An arginine in a loop of the target, a CUB domain-containing protein from Meloidogyne, places a positive charge beside a patch of leucines and an isoleucine. The binder that meets this mixed surface is a nanobody, numbered sequentially along its chain rather than by an antibody scheme. All structures and changes in binding described here are predicted, not measured.

The target sequence, possibly one domain of the protein: MKHALEYLTITGTSSEQNELTGTIGNDDFTSREFSSCHWHLQAPQGKLIELEVVRLGSQTSCHEACFYGNVEFKLRADFTRTGIRMCCQSDIPPTGLKLLSETNLVVLSLYTRKGTQTFTLRHRYI

The starting nanobody: DVQLQESGGGLVQAGGSLRLSCAASGSSSDAYSMGWWRQAPGKEREFVARIFVGGPAELADSVKGRFTISIDSAENTLALQMNRLKPEDTAVYYCFALLDRWYWGQGTQVTVSS

A model of the two together, with the target as the first chain:
């Protein structure tokens, strides 16, 4: 699958954080061009989306300059701007990684041209 | 690229105050968030405070009510006001910023004597 698009409505459930796991590629995957999958996360108008990144990347994806792929978080209102791109578990600080959107919409993108790229995050609106 | 430089550390008596600053090469207004971690000798790195630019601030429970985090937009600097300091606050304090990736400073020593 070269390109995929998923839509997710953020519920804002308080006591149990909703989890989202995304995965692209596989152990034998290799391509000259990036394959991609995108998630559009939408909260009610006037709310912001909080993400807590739990897991990121794999042995294959964790490479200098994210050469083989990355997870991109677009949190700004202007989606033409480059988002935050990460590919290694070590990109998550020991104290945890929380991200906050500027609007009620977040775009997550998962890219790979070799191996597996993955993430697990928790989400809610505030 | 982006470089962060902490300043304002030093030796202070318990109950005293210090104000840390973090200067960034480039504009801190482009960051998604900025904040502070600290590390005492022989201990793991500990979250202190973070501010989402244009959004809320978050402080660790151990410093709530004593520390305040702010961004000075006129000087493009991150500040940490530390009041009622305790010996347990002794650590190297590191500034961080999240833009397209993480950026980290080299740290500034804060020592609180009893």
């Amino acid at each position: 699958m070269k390109h995929a698009l998923e839509y997710l409505t953020i519920t804002g459930t308080s006591s149990e954080q909703n989890e989202l796991t995304g995965t692209i590629g596989n152990d034998d995957f290799t391509s000259r061009e990036f394959s991609s999958c995108h998630w559009h996360l939408q909260a009610p108008q006037g709310k912001l989306i909080e993400l807590e990144v739990v897991r990121l990347g794999s042995q294959t994806s964790c490479h200098e300059a994210c050469f083989y792929g990355n997870v991109e978080f677009k949190l700004r209102a202007d989606f033409t701007r480059t988002g935050i791109r990460m590919c290694c578990q070590s990109d998550i600080p020991p104290t945890g990684l929380k991200l906050l959107s500027e609007t009620n919409l977040v775009v997550l993108s998962l890219y790979t041209r070799k191996g597996t790229q993955t993430f697990t995050l928790r989400h809610r609106y505030i | 690229d982006v470089q962060l430089q902490e300043s304002g550390g030093g030796l202070v008596q318990a109950g005293g105050s210090l104000r840390l600053s973090c200067a960034a090469s480039g504009s801190s207004s482009d960051a998604y968030s900025m904040g502070w971690w600290r590390q005492a000798p022989g201990k793991e790195r500990e979250f202190v405070a973070r501010i989402f630019v244009g959004g809320p601030a978050e402080l660790a429970d151990s410093v709530k009510g004593r520390f305040t985090i702010s961004i000075d937009s006129a000087e493009n600097t991150l500040a940490l006001q530390m009041n009622r300091l305790k010996p347990e606050d002794t650590a190297v304090y590191y500034c961080f910023a999240l833009l397209d990736r993480w950026y980290w400073g080299q740290g500034t020593q804060v020592t609180v004597s009893s």

The arginine is target R76, which CDR1 approaches along with target L75, R81 and I84. CDR2 lies against target K98 to L100, while CDR3 meets the strand from target I84 to M86 and reaches D91. The starting design serves as the initial lead.

The first variant, Y to D at position 32 in CDR1, leaves predicted affinity about the same. The tyrosine rests against target L75, R76 and I84, whereas the aspartate keeps I84 and forms a salt bridge with R76. The charge pair may offset the lost packing, and the lead is unchanged.

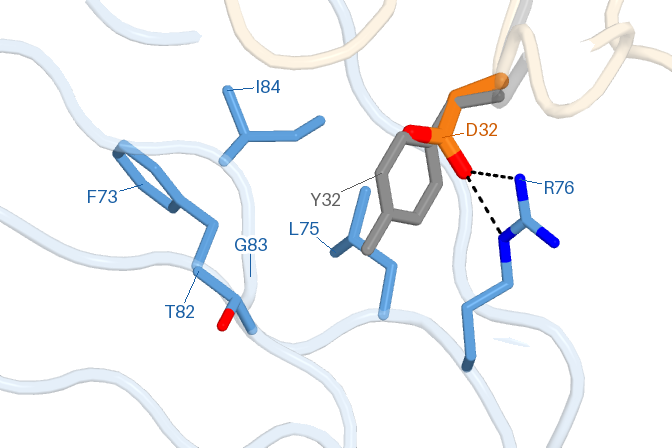
Y to D at position 32 near target L75, R76 and I84, with the old side chain gray, the new one orange and target residues blue. Here and below, any dashes link polar atoms that lie close in one sampled model; some don't hold up in repeat predictions, and the text doesn't count them.

With L to Y at position 98 in CDR3, the design ranks far lower. The leucine sits against target I84, and the variant cannot be placed on the target with confidence. A rigid ring may be too large for this space.

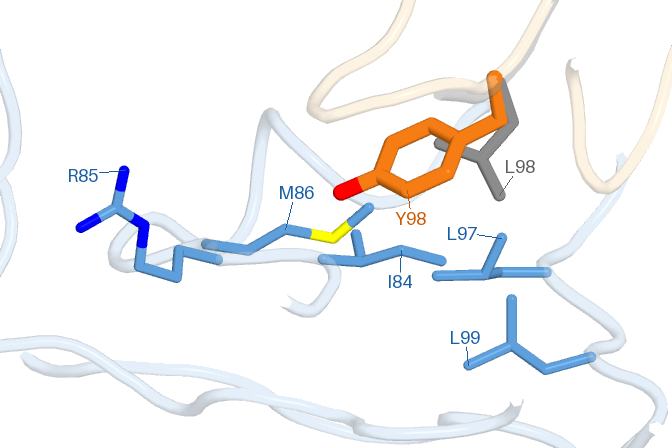
L to Y at position 98, laid onto the earlier pose, with target I84, M86 and L97.

Changing V to R at position 53 in CDR2 is predicted to strengthen binding. The valine has no lasting contact, but the longer arginine reaches target E102 and forms a salt bridge. That gain apparently outweighs the nearby positive charge of target R76 and the loss of binder F47's contact with target T95. This variant becomes the current lead.

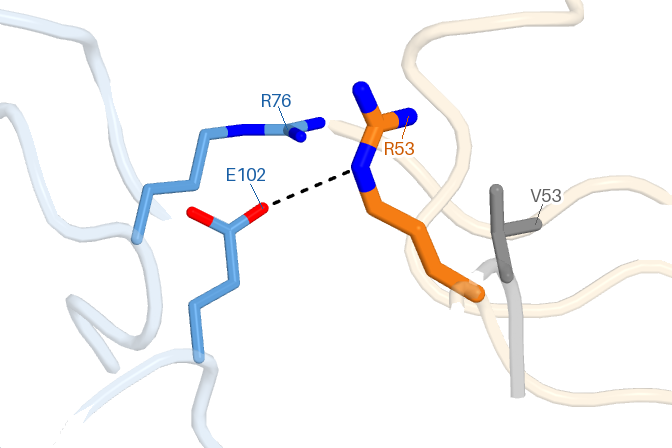
V to R at position 53, with target R76 and E102.

The next variant combines R to K at position 50, E to K at position 58 and L to I at position 99, and its predicted affinity is far lower. No reliable pose emerges. Binder R50 and L99 have little or no contact in the lead, but E58 pairs with target K98. Turning that attraction into repulsion is a plausible cause, though the substitutions are not tested separately.

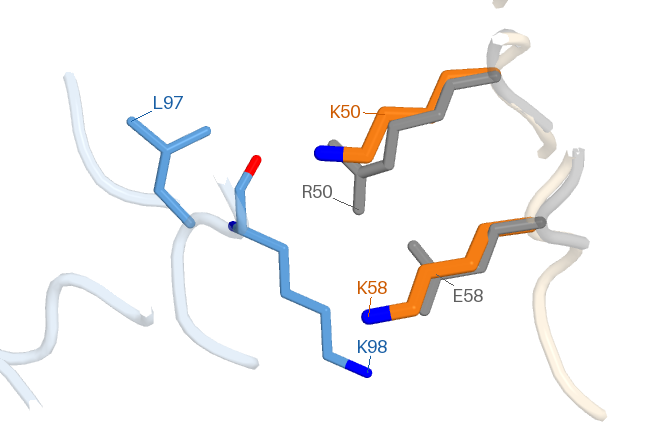
R to K at position 50 and E to K at position 58, laid onto the earlier pose, with target L97 and K98.

In CDR3, D to E at position 100, R to F at position 101 and W to Y at position 102 are together predicted to be harmful. In the lead, binder D100 pairs backbone to backbone with target R85, and binder R101 has no steady partner. Binder W102 covers target M86, D91 and L97 and hydrogen-bonds to the D91 backbone. The variant's pose is uncertain, so no one substitution can be blamed.

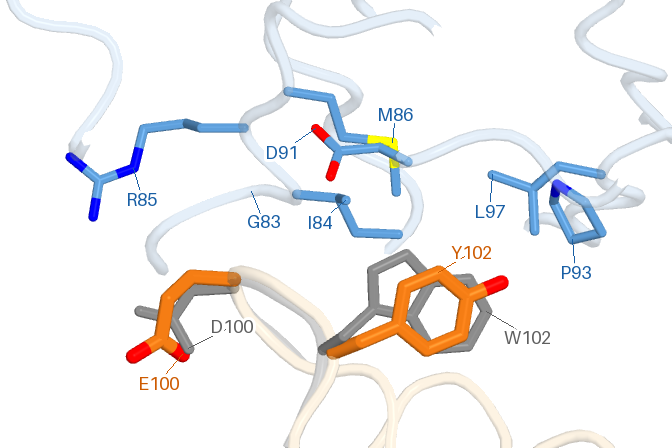
W to Y at position 102 and D to E at position 100, with target R85, M86, D91 and L97.

F to Y at position 52 in CDR2 is predicted to be harmless, with no clear gain. The phenylalanine lies along target K98, L99 and L100. The tyrosine keeps L100 and hydrogen-bonds to the K98 backbone, seemingly an even trade, and the lead stands.

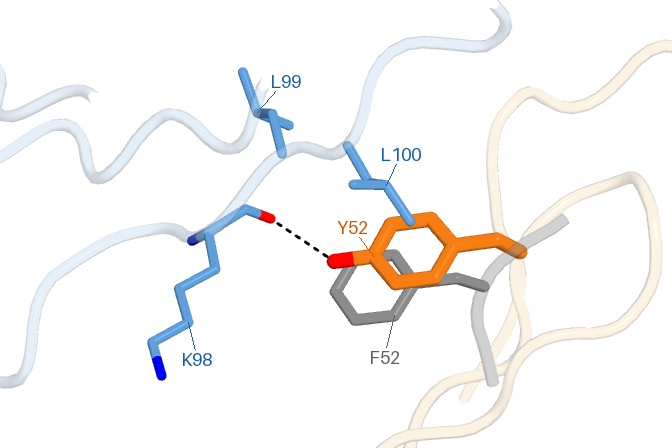
F to Y at position 52, with target K98, L99 and L100.

Predicted affinity falls with D to T at position 30 in CDR1. The aspartate forms a salt bridge with target R81 and has a backbone hydrogen bond to target R76, while the variant has no dependable pose. A neutral threonine probably suits this pair of arginines less well.

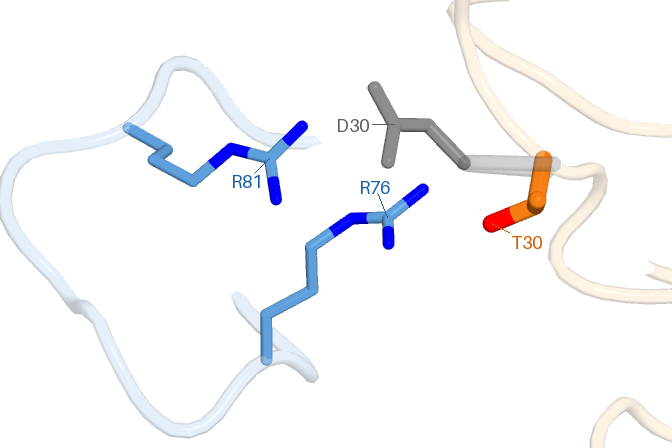
D to T at position 30, with target R76 and R81.

After W to S at position 102, the design ranks far higher. Serine gives up the tryptophan's packing on target M86, D91 and L97 but keeps the hydrogen bond to the D91 backbone. Binder F96 and L98 now reach target L97, suggesting that the bulky ring kept its neighbours from settling onto the surface. Although binder R50 also comes near the like charge of target K98, the variant is the new lead.

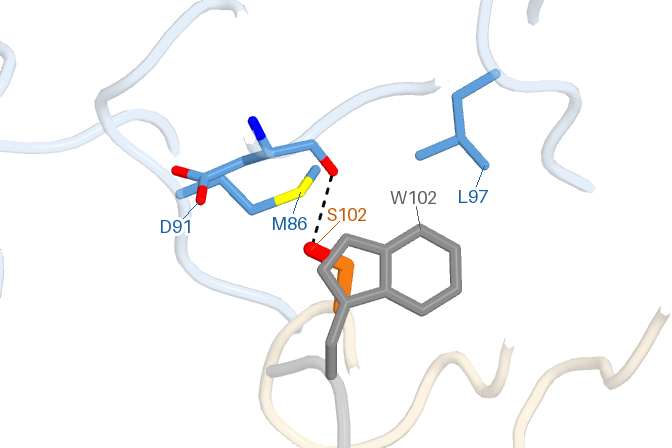
W to S at position 102, with target M86, D91 and L97.

Made together, Y to H at position 32, F to Y at position 52 and G to L at position 54 are predicted to be helpful. The histidine keeps target L75 and I84, exchanges R76 for L99 and L100, and hydrogen-bonds to the L100 backbone. The new tyrosine lies on target L99 and L100, and the leucine meets target E102, where glycine had no steady contact. Binder R50 also no longer sits close to target K98. The credit cannot be divided, though the substitution at 52 was neutral alone in an earlier lead. All three carry forward.

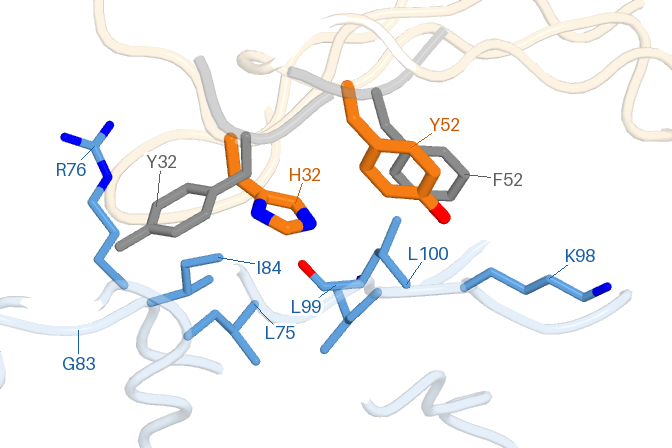
Y to H at position 32 and F to Y at position 52, with target L75, R76, I84, L99 and L100.

Predicted affinity rises with L to M at position 99 in CDR3. Both side chains merely graze target I84, so their own contacts do not explain the result. Elsewhere, binder S33 gains target L97, and binder W37 shifts from target P93 to P94 and hydrogen-bonds to the T95 backbone. Binder D30 loses its backbone bond to target R76, and binder H32 its packing on target L100. The effect may be indirect, and the methionine joins the lead.

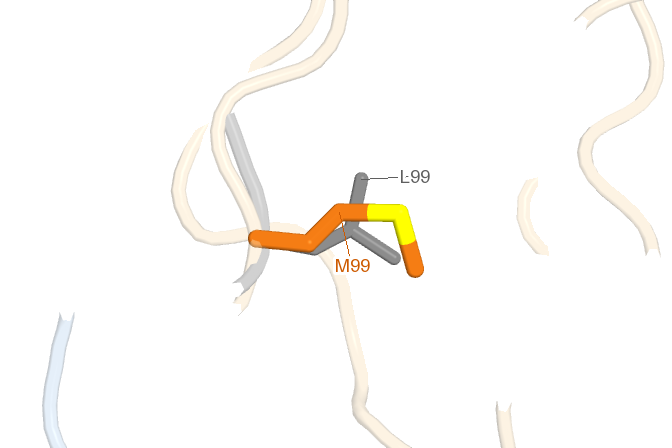
L to M at position 99, with no target residue close enough to be drawn.

A variant with L to V at position 54 ranks about level with the current lead. Either side chain touches target E102, so the leucine's extra length appears to matter little. The lead keeps its leucine.

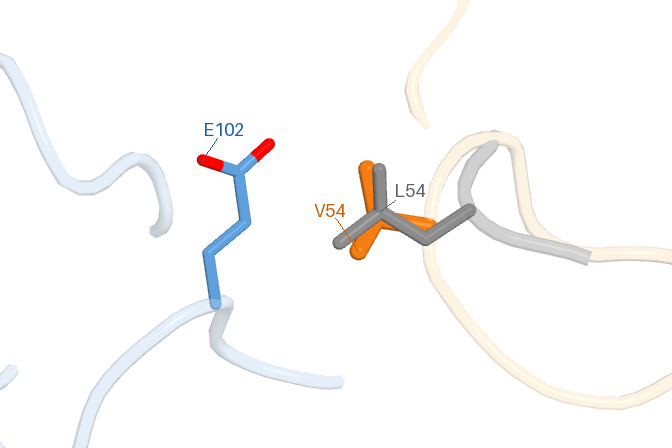
L to V at position 54, with target E102.

Combining H to E at position 32, L to R at position 54 and M to Y at position 99 is predicted to weaken binding greatly. The glutamate forms a salt bridge with target R76, the arginine forms one with target E102, and the tyrosine remains peripheral. However, the histidine's contacts with target L75, L99 and the L100 backbone disappear, as do binder Y52's contact with target L97 and binder R101's bond to the target R85 backbone. Two new charge pairs apparently fail to repay these losses, whichever substitution causes them.

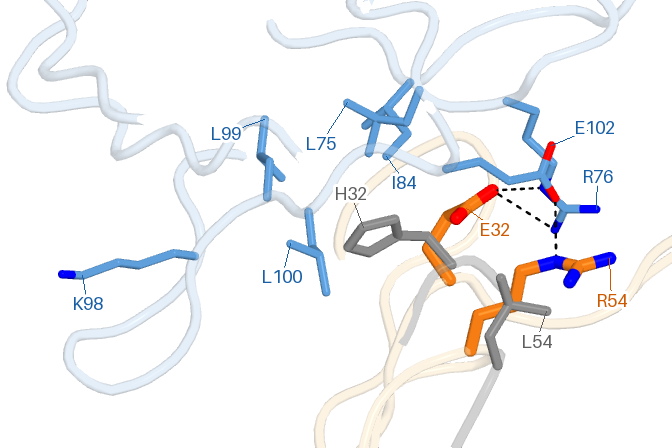
H to E at position 32 and L to R at position 54, with target L75, R76, L100 and E102.

For Y to V at position 52, predicted affinity is far lower. The tyrosine spans target L97 and L100 and hydrogen-bonds to the K98 backbone, while valine retains only L100. Hydrophobic character without the ring's reach seems insufficient.

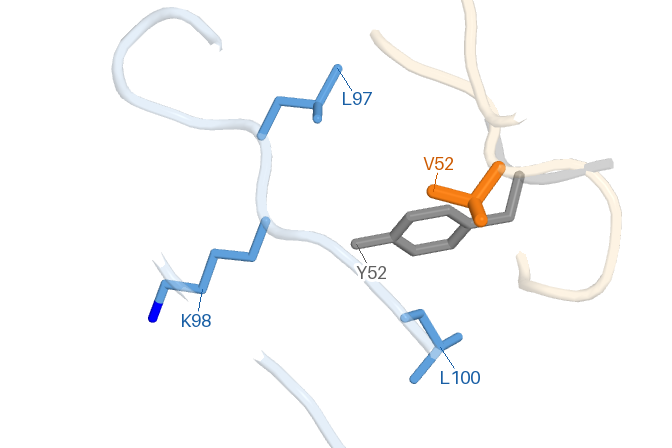
Y to V at position 52, with target L97, K98 and L100.

Y to S at position 52 also ranks far below the current lead. Serine makes no steady contact, and binder F47 and R50 lose their packing on target G96 and L97, respectively. Since phenylalanine and tyrosine earlier ranked alike, the ring probably matters more than the hydroxyl.

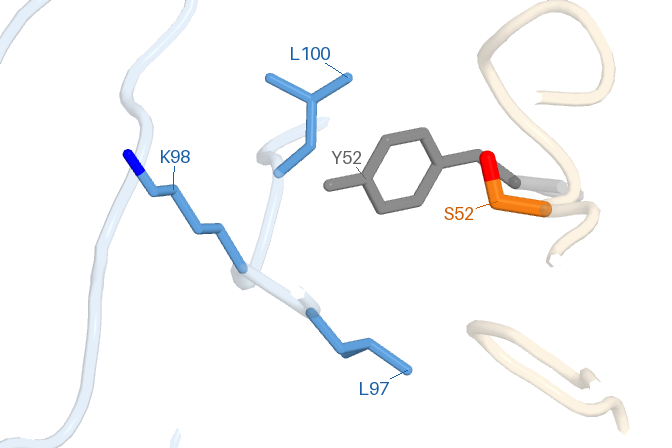
Y to S at position 52, with target L97, K98 and L100.

Predicted affinity falls steeply with Y to G at position 52, F to L at position 96 and S to D at position 102. The variant has no trustworthy pose. It lacks both the ring at 52 and the phenylalanine that covers target P93, P94 and L97, and it puts an acid where serine meets the acidic target D91. Any of these could contribute.

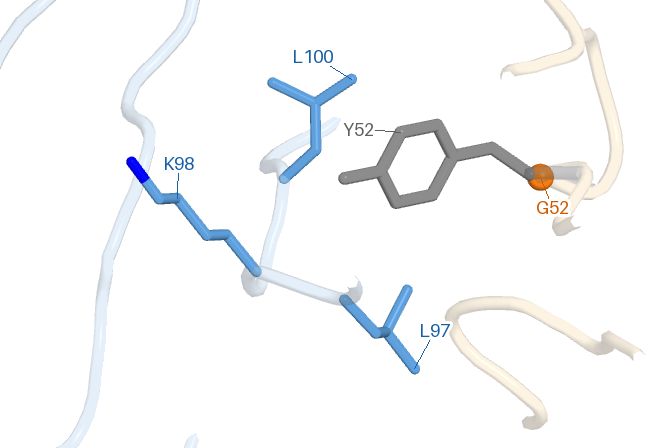
Y to G at position 52, laid onto the earlier pose, with target L97, K98 and L100.

R to T at position 50 in CDR2 is predicted to weaken binding. Both residues touch target L97, but with threonine, binder S33, L98 and R101 lose their packing on target L97, P93 and C66, respectively. The long arginine may help support the surrounding interface.

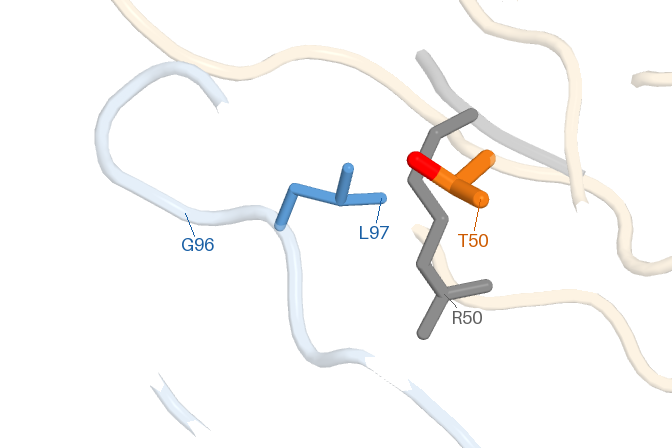
R to T at position 50, with target G96 and L97.

The best design overall is the lead that gained M99, and it ranks far higher than the start, with a confidently modelled interface. It carries H32, Y52, R53, L54, M99 and S102.

Its sequence is: DVQLQESGGGLVQAGGSLRLSCAASGSSSDAHSMGWWRQAPGKEREFVARIYRLGPAELADSVKGRFTISIDSAENTLALQMNRLKPEDTAVYYCFALMDRSYWGQGTQVTVSS

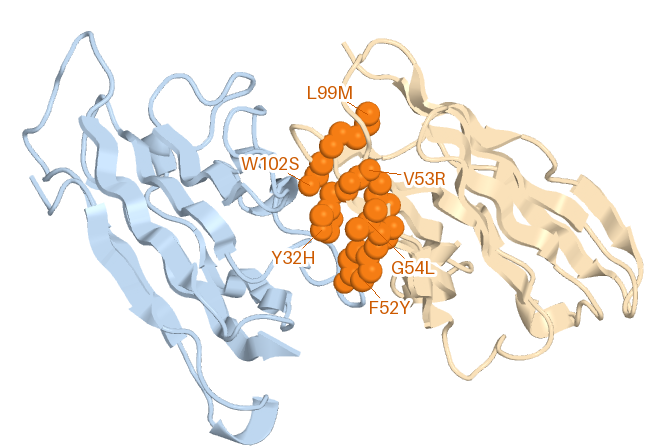
The final complex, with the target pale blue, the binder pale orange and side chains that differ from the start as orange spheres.

On this target, the predictions favor a nonpolar core around target I84, P93, P94, L97 and L100, covered by binder W37, F96, L98 and an aromatic ring at 52. They favor a small serine at binder position 102, which bonds to the target D91 backbone and seems to leave its neighbours room. At the rim they favor aspartate at 30 near the target's arginines, arginine at 53 facing target E102, and retaining arginine at 50. Binder D100 and R101 hold the target R85 backbone, and histidine at 32 bonds to that of target L100, though its separate worth is untested. Methionine is preferred to leucine at 99, while leucine and valine serve equally at 54.

The predictions argue against small residues at 52, tyrosine at 98 and tryptophan at 102. Less certainly, they discourage a positive charge at 58, an acid at 102, and salt bridges gained at the expense of packing and backbone hydrogen bonds.